The target was the C-terminal domain-containing protein of the chromosomal replication initiator DnaA from Bradyrhizobium.

Target sequence: MSGTIEAPGGRLGSIISELAQWASPDLINLSHAIIEMVERRGSAKQPSLKQIKEAVAAVAGVSVEDLSSERRDRDVKRPRKVAMALCKHMTLAGYRRIGKAFERDLTAAQRACRQLEPLIAFAGKTMSPDAAIGDWARLMLANYEHIVGAD

Starting binder sequence: SFERRVRRLVRLMARLGGEDALDAARDYVHDEVESSGIDLSREDVMEINRVFSEAERRLRELAAQ

Predicted structure:
């Protein structure tokens, strides 16, 4: 195969050459490697986005519909962000898919998840990976203002 | 090791395609896992997501420079 002739030198050239080798098969191989890793471990199954929304809504005392609504008061806004952050933490769904589950765009989901990264890190040091979603949500809501700050 | 190779692959995708490539890769893996019928453990998903989140953080740091 006559390859790419004029690859740039140095580090950038190496990256471009590796990019030429990263086709759809490499993404498939990545997926399979991840699957093989997870088959060696037992624990609670990956929850659905719906299950996370339901658990957080129940803990926060709001409806599942409130989490996807345009309400922006603290009683709904914080649980919504907690639910989005848990979706990112406990599932493989990307930001676009998470945003759709809350009737938000990709950027809104990204922003919420980034804002709550310290809260997820705190919860992860405290909670077992297998702990109930509601227990994660309860801990995160209780520590929201301390770790993330006031709205 | 396996985890090291996953981290390297994720970092390379982040360098070459940025955050859009990372999000597309995550969704691709999501779809492949669902189509294979293999149940992922929550712990393994969290570990995978930690790798993706580290790559996202580095991209934000580079963009701020």
């Amino acid at each position: 195969m006559s390859g790419t002739i004029e690859a740039p030198g140095g580090r950038l050239g190496s990256i471009i050459s590796e990019l030429a080798q990263w086709a759809s098969p490499d993404l498939i191989n990545l997926s399979h490697a991840i699957i093989e890793m997870v088959e060696r471990r037992g624990s609670a199954k990956q929850p659905s986005l719906k299950q996370i929304k339901e658990a957080v809504a129940a803990v926060a005392g709001v409806s599942v519909e409130d989490l996807s609504s345009e309400r922006r008061d603290r009683d709904v806004k914080r649980p919504r962000k907690v639910a989005m952050a848990l979706c990112k933490h406990m599932t493989l769904a990307g930001y676009r898919r998470i945003g759709k589950a809350f009737e938000r765009d990709l950027t809104a989901a990204q922003r919420a998840c980034r804002q709550l990264e310290p809260l997820i890190a705190f919860a992860g040091k405290t909670m077992s990976p297998d702990a109930a979603i509601g227990d994660w949500a309860r801990l995160m809501l209780a520590n929201y203002e301390h770790i993330v700050g006031a709205d | 090791s396996f985890e090291r190779r996953v981290r390297r692959l994720v970092r390379l995708m982040a360098r070459l395609g940025g955050e859009d490539a990372l999000d597309a890769a995550r969704d691709y893996v999501h779809d492949e896992v669902e189509s294979s019928g293999i149940d992922l453990s929550r712990e393994d998903v969290m570990e995978i997501n930690r790798v993706f989140s580290e790559a996202e953080r580095r991209l934000r740091e580079l963009a701020a420079q």

All structures and outcomes were computed, and none was confirmed by experiment.

Given D27F+L40F, the variant was expected to bind less well than the template, the best design so far, which here was the starting binder. In helix 2, D27 had formed a salt bridge with target R97 and a hydrogen bond to the G94 backbone, neither of which phenylalanine can make. Loop residue L40 had rested against target V38 and L92. The variant could not be placed reliably, so the cause remained uncertain.

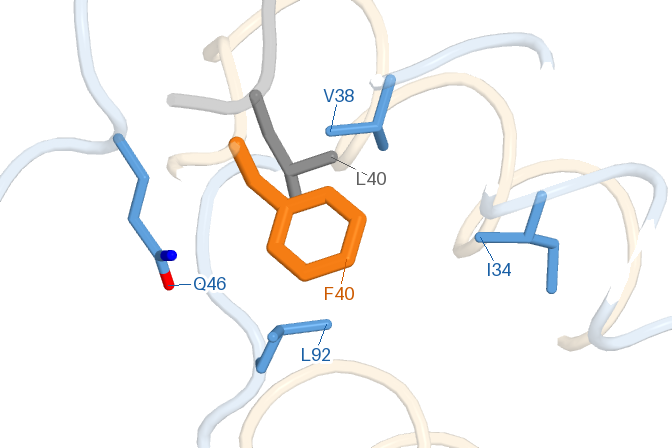
L40F near target I34, V38, Q46 and L92, with the old side chain gray, the new one orange and target residues blue. Throughout, dashed lines are the polar contacts of just the one model drawn; the discussion ignores those that don't recur across predictions.

With L9N+D44A introduced, the predicted affinity rose sharply, and this variant became the template. Position 9 in helix 1 only grazed target L30, and position 44 in helix 3 only grazed target M37, both before and after. The contacts therefore did not explain the gain, although removing a charge beside a nonpolar surface may have helped.

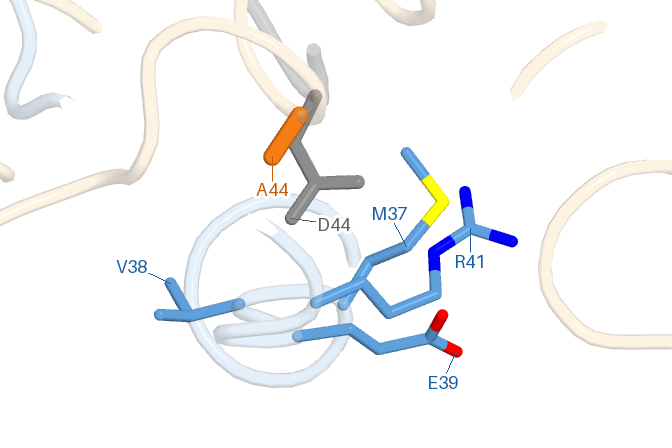
D44A near target M37, V38, E39 and R41.

Incorporating N9L+A25F was predicted to boost affinity, and both substitutions were carried forward. The restored leucine packed against target L30. In helix 2, where alanine had scarcely reached the target, F25 met its L27 and I34. The binder shifted, its E56 gaining a salt bridge to target R114 and its V29 leaving target I34. Larger nonpolar side chains plausibly covered this hydrophobic helix face better.

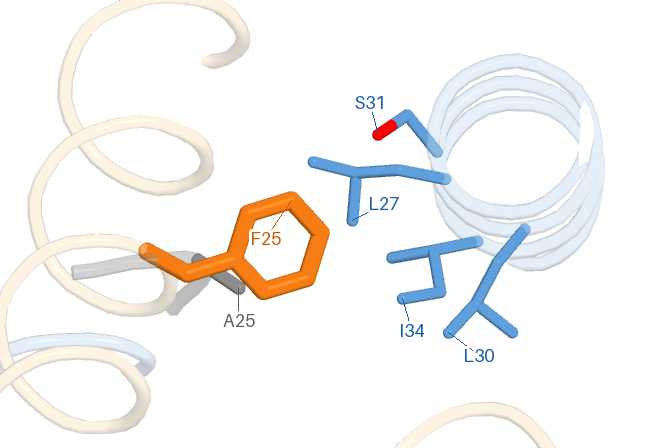
A25F near target L27, L30, S31 and I34.

Given D23L+D27T, the variant was expected to fall far short of the template. These helix 2 aspartates had accepted hydrogen bonds from the target backbone at G94, Y95 and R96, and D27 had paired with target R96 and R97. L23 merely leaned on target Y95, T27 made no lasting contact, and the binder moved. This positively charged stretch, with its available backbone NH groups, apparently preferred carboxylates.

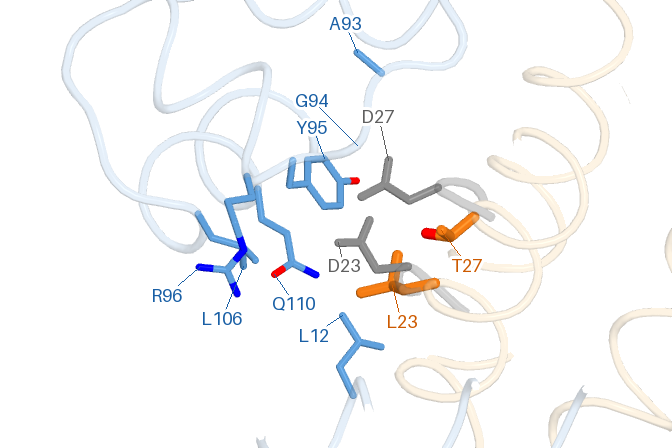
D23L+D27T near target G94, Y95, R96 and L106.

With S41W+N49L introduced, the modelled affinity fell steeply. In helix 3, the amide of N49 had hydrogen-bonded to the backbone of target K88, H89 and T91, which leucine's side chain cannot do. Tryptophan also added bulk to the binder's loop, where S41 had skirted target G42. No dependable binding arrangement emerged, and either change could have been responsible.

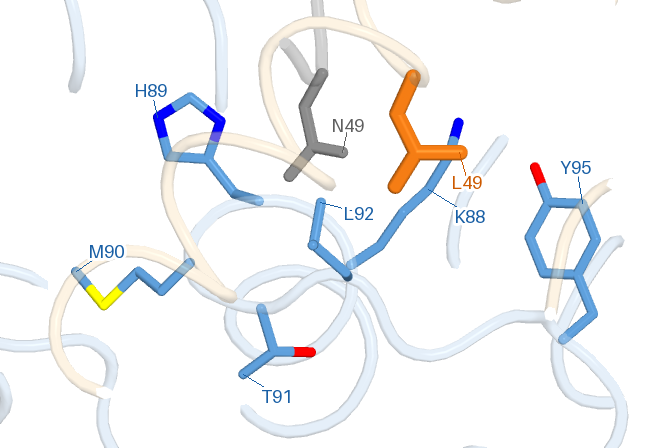
N49L near target K88, H89 and T91, with the variant laid onto the earlier design's pose.

Incorporating R5A+M46R was predicted to reduce affinity greatly. M46 in helix 3 had nestled among target H89, M90, P129 and W136, whereas arginine only brushed H89 and P129. In helix 1, A5 lost the packing that R5 had made against target L30. A charged group was probably a poor match for the largely nonpolar pocket, though the shortened side chain may also have mattered.

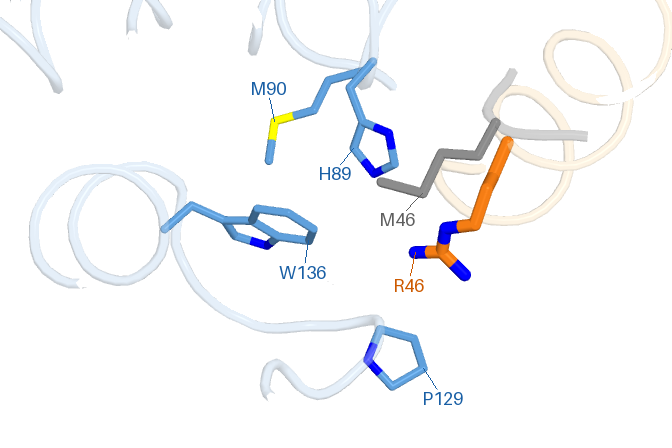
M46R near target H89, M90, P129 and W136.

Given D23E+E47L, the variant was expected to roughly equal the template, which was retained. The longer E23 kept a hydrogen bond to the backbone of target Y95 but lost that to R96. In helix 3, L47 extended the contact with target M37 to include V38. Added nonpolar packing may have offset weaker hydrogen bonding, or both changes may have mattered little.

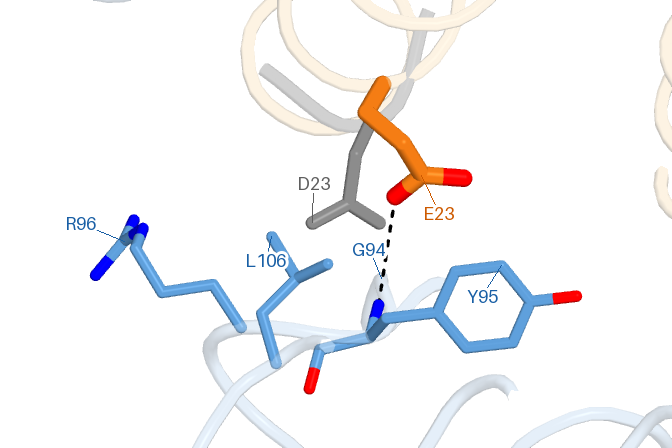
D23E near target G94, Y95, R96 and L106.

With D20E+R26K introduced, the predicted affinity rose, giving a new template. In helix 2, D20 had made no persistent contact, but glutamate, longer by a methylene, formed a salt bridge with target R11 and packed against I15. K26 kept contact with target L92 and A93 while giving up arginine's hydrogen bonds to the K88, T91 and L92 backbone. The added reach at position 20 was a plausible explanation, although neither substitution was tested alone.

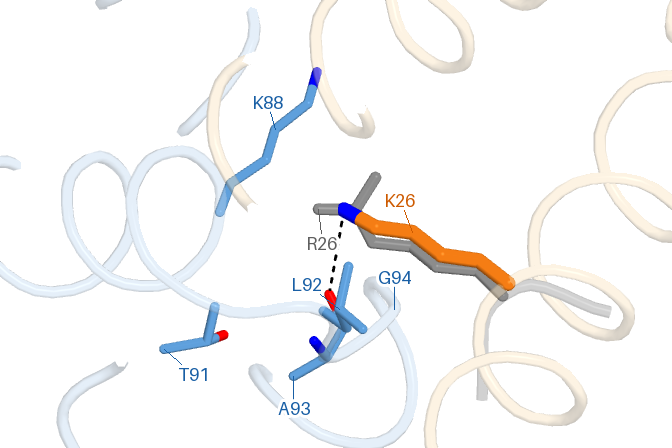
R26K near target K88, T91, L92, A93 and G94.

Incorporating D23Y+S41D was predicted to lower affinity. Y23 reached target L106, Q110 and R114, but surrendered the hydrogen bonds to the Y95 and R96 backbone, and binder K26 lost its hold on target A93. In the loop, D41 bonded to the backbone of target R41 and G42. The new contacts apparently did not repay those lost around helix 2.

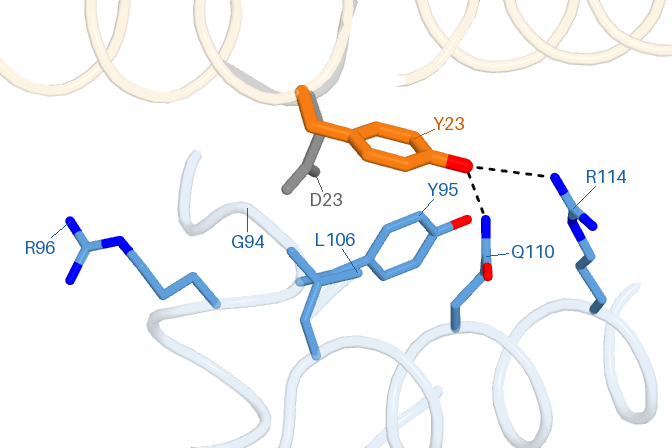
D23Y near target Y95, R96, L106, Q110 and R114.

Given D23E+M46R, the variant was expected to bind more weakly than the template. E23 again lost the bond to the target R96 backbone, and R46 retained only H89 of the target pocket that methionine had filled. Because D23E had been tolerated in another pairing, suspicion fell mainly on M46R, although the template had changed in between.

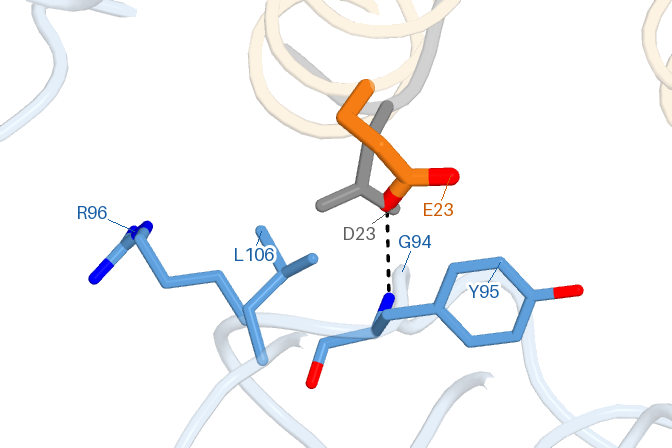
D23E near target G94, Y95, R96 and L106.

With L12T+E43R introduced, the computed affinity held about steady, and the template stayed. In helix 1, the smaller, more polar threonine lost leucine's contact with target W22. In helix 3, R43 still lay against target P129 and added a salt bridge to D130. Either the loss and gain cancelled, or both contacts contributed little.

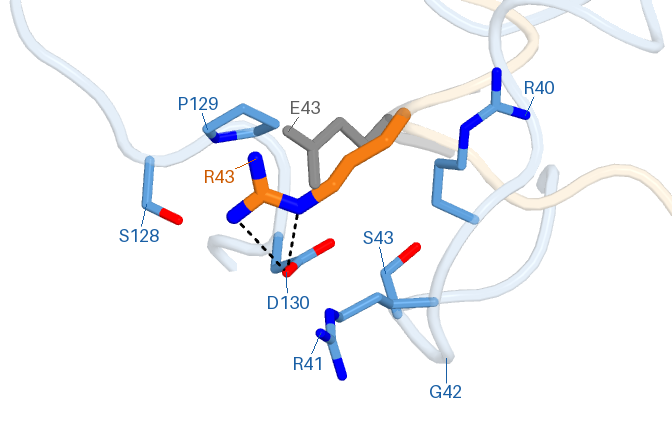
E43R near target P129 and D130.

Incorporating R42Y+R60Y was predicted to cut affinity substantially. Near the start of helix 3, R42 had donated hydrogen bonds to the backbone of target P129 and A131. Tyrosine bonded to target H89 instead, and binder M46 lost its packing against H89 and M90. Farther along, Y60 lost arginine's contact with target R114. Disturbance of the methionine pocket probably outweighed any relief of charge repulsion at position 60.

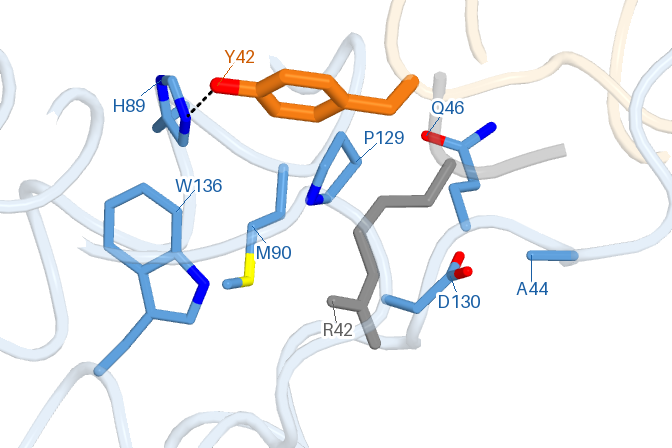
R42Y near target A44, H89, M90, P129 and W136.

Given M46F+E47D, the variant was expected to match the template approximately, and it was not adopted. F46 occupied the same target pocket as methionine, against H89, M90, P129 and W136. Next to it, D47 formed a salt bridge with target R40, where glutamate had only skimmed M37 and V38. Set beside the arginine variants, this suggested that the pocket needed a large nonpolar group, whether flexible or aromatic.

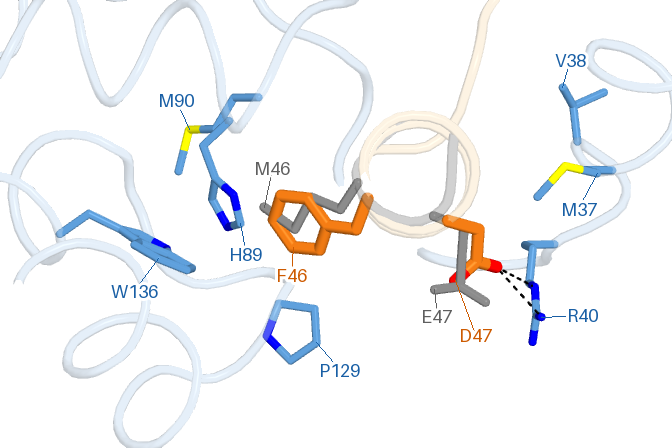
M46F+E47D near target R40, H89, M90, P129 and W136.

With I38Y+R42Y introduced, the predicted affinity dropped markedly. Loop residue Y38 packed more fully against target I35 than isoleucine had. Y42 kept the main-chain hydrogen bond with target A44 but lacked arginine's bonds to P129 and A131, and binder E43 and M46 both parted from P129. This second large loss with R42Y suggested that the guanidinium group helped seat helix 3.

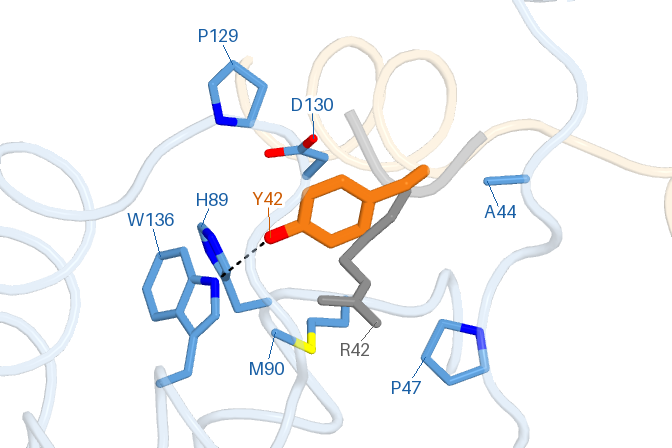
R42Y near target A44, M90, P129 and W136.

Incorporating R5I+K26R was predicted to weaken binding. In helix 1, I5 added packing against target I34 but could not keep arginine's hydrogen bond to the A33 backbone. The restored R26 lay against target A93 and G94 without lysine's hydrogen bond to A93 or its own earlier backbone bonds. Lost polar contacts at either position could have accounted for the decline.

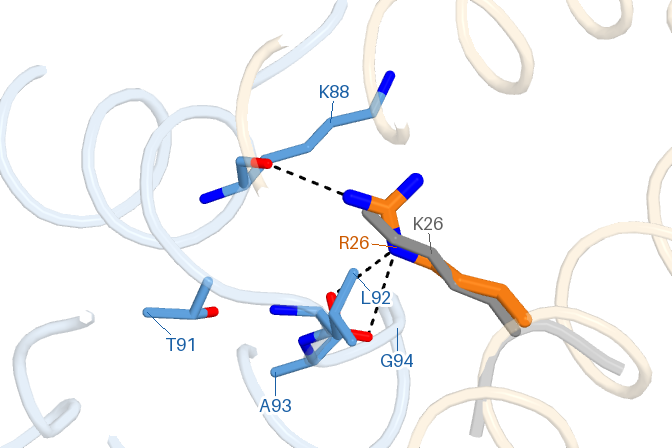
K26R near target T91, L92, A93 and G94.

Given L12P+V51W, the variant was expected to bind about as well as the template, which was kept. Proline, ordinarily disruptive within a helix, made only glancing contact with target W22, where leucine had packed. In helix 3, W51 covered target I34 as well as M37. As with L12T, position 12 appeared forgiving, although the tryptophan could have masked a cost.

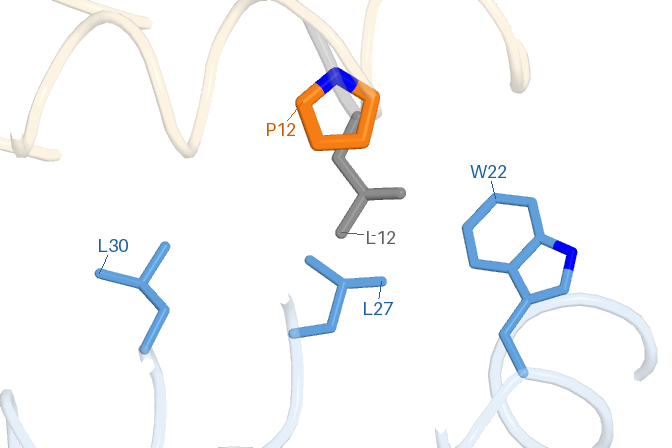
L12P near target W22, L27 and L30.

With F52M+R60F introduced, the modelled affinity fell a long way. In helix 3, M52 failed to maintain phenylalanine's contact with target I34, while helix 1 lost contacts with target W22 and L30. F60 still lay against target R114, now without a like charge. The rigid ring at position 52 may have supported the hydrophobic interface, but a role for R60 could not be excluded.

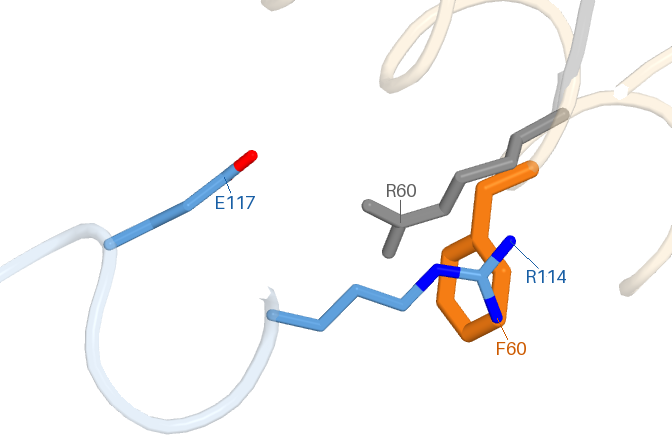
R60F near target R114 and E117.

Incorporating D39E+V45E was predicted to reduce affinity severely. Loop residue D39 had hardly met target K45, and glutamate preserved its charge. V45 in helix 3, however, had been enclosed by target Q46, M90, T91 and L92. The variant yielded no trustworthy complex, but the cost of burying a carboxylate in valine's place seemed the likelier cause.

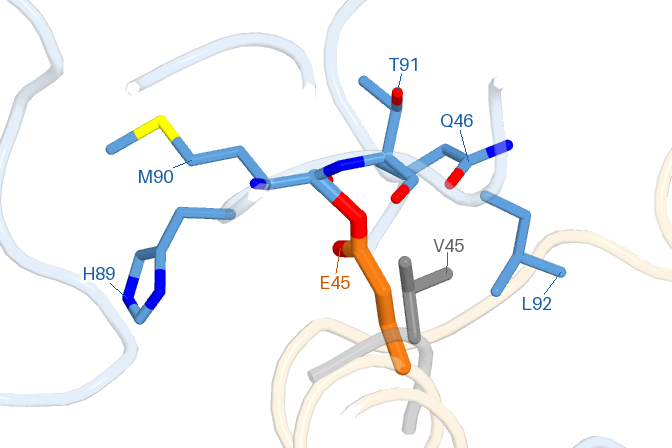
V45E near target Q46, M90, T91 and L92.

The best design overall differed from the start by D20E+A25F+R26K+D44A. It had a confidently modelled interface and was predicted to bind far better.

Final binder sequence: SFERRVRRLVRLMARLGGEEALDAFKDYVHDEVESSGIDLSREAVMEINRVFSEAERRLRELAAQ

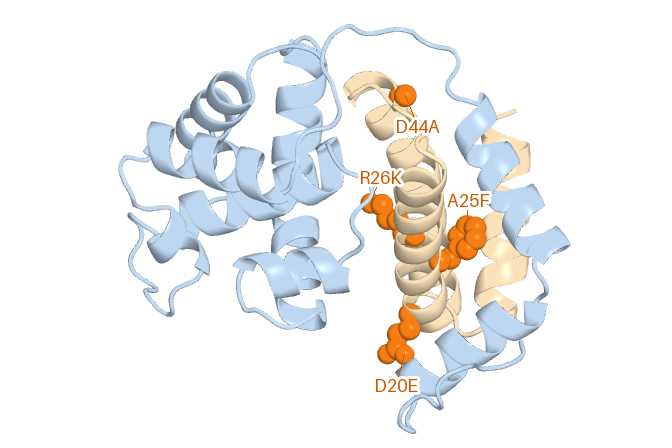
The final complex, with the target pale blue, the binder pale orange and side chains that differ from the start shown as orange spheres.

Because substitutions came in pairs, the preferences of individual positions remained inferences. In helix 3, the predictions favored a compact nonpolar residue at 45 against target M90 and L92, and methionine or phenylalanine at 46 in the pocket by target W136. They also favored R42 and N49 as hydrogen-bonding partners for the target backbone. Aromatic rings at binder positions 25 and 52 suited the hydrophobic face around target L27, L30 and I34, and the best design carried a small, uncharged alanine at 44.

In helix 2, the predictions favored aspartates at 23 and 27 facing target G94 through R97, glutamate at 20 to reach target R11, and lysine at 26 beside target A93. Binder positions 12, 43, 47 and 51 appeared more permissive. The changes to avoid, on these predictions, were charges at 45 or 46, tyrosine at 42, and nonpolar or aromatic replacements for the side chains that bonded to the target's backbone.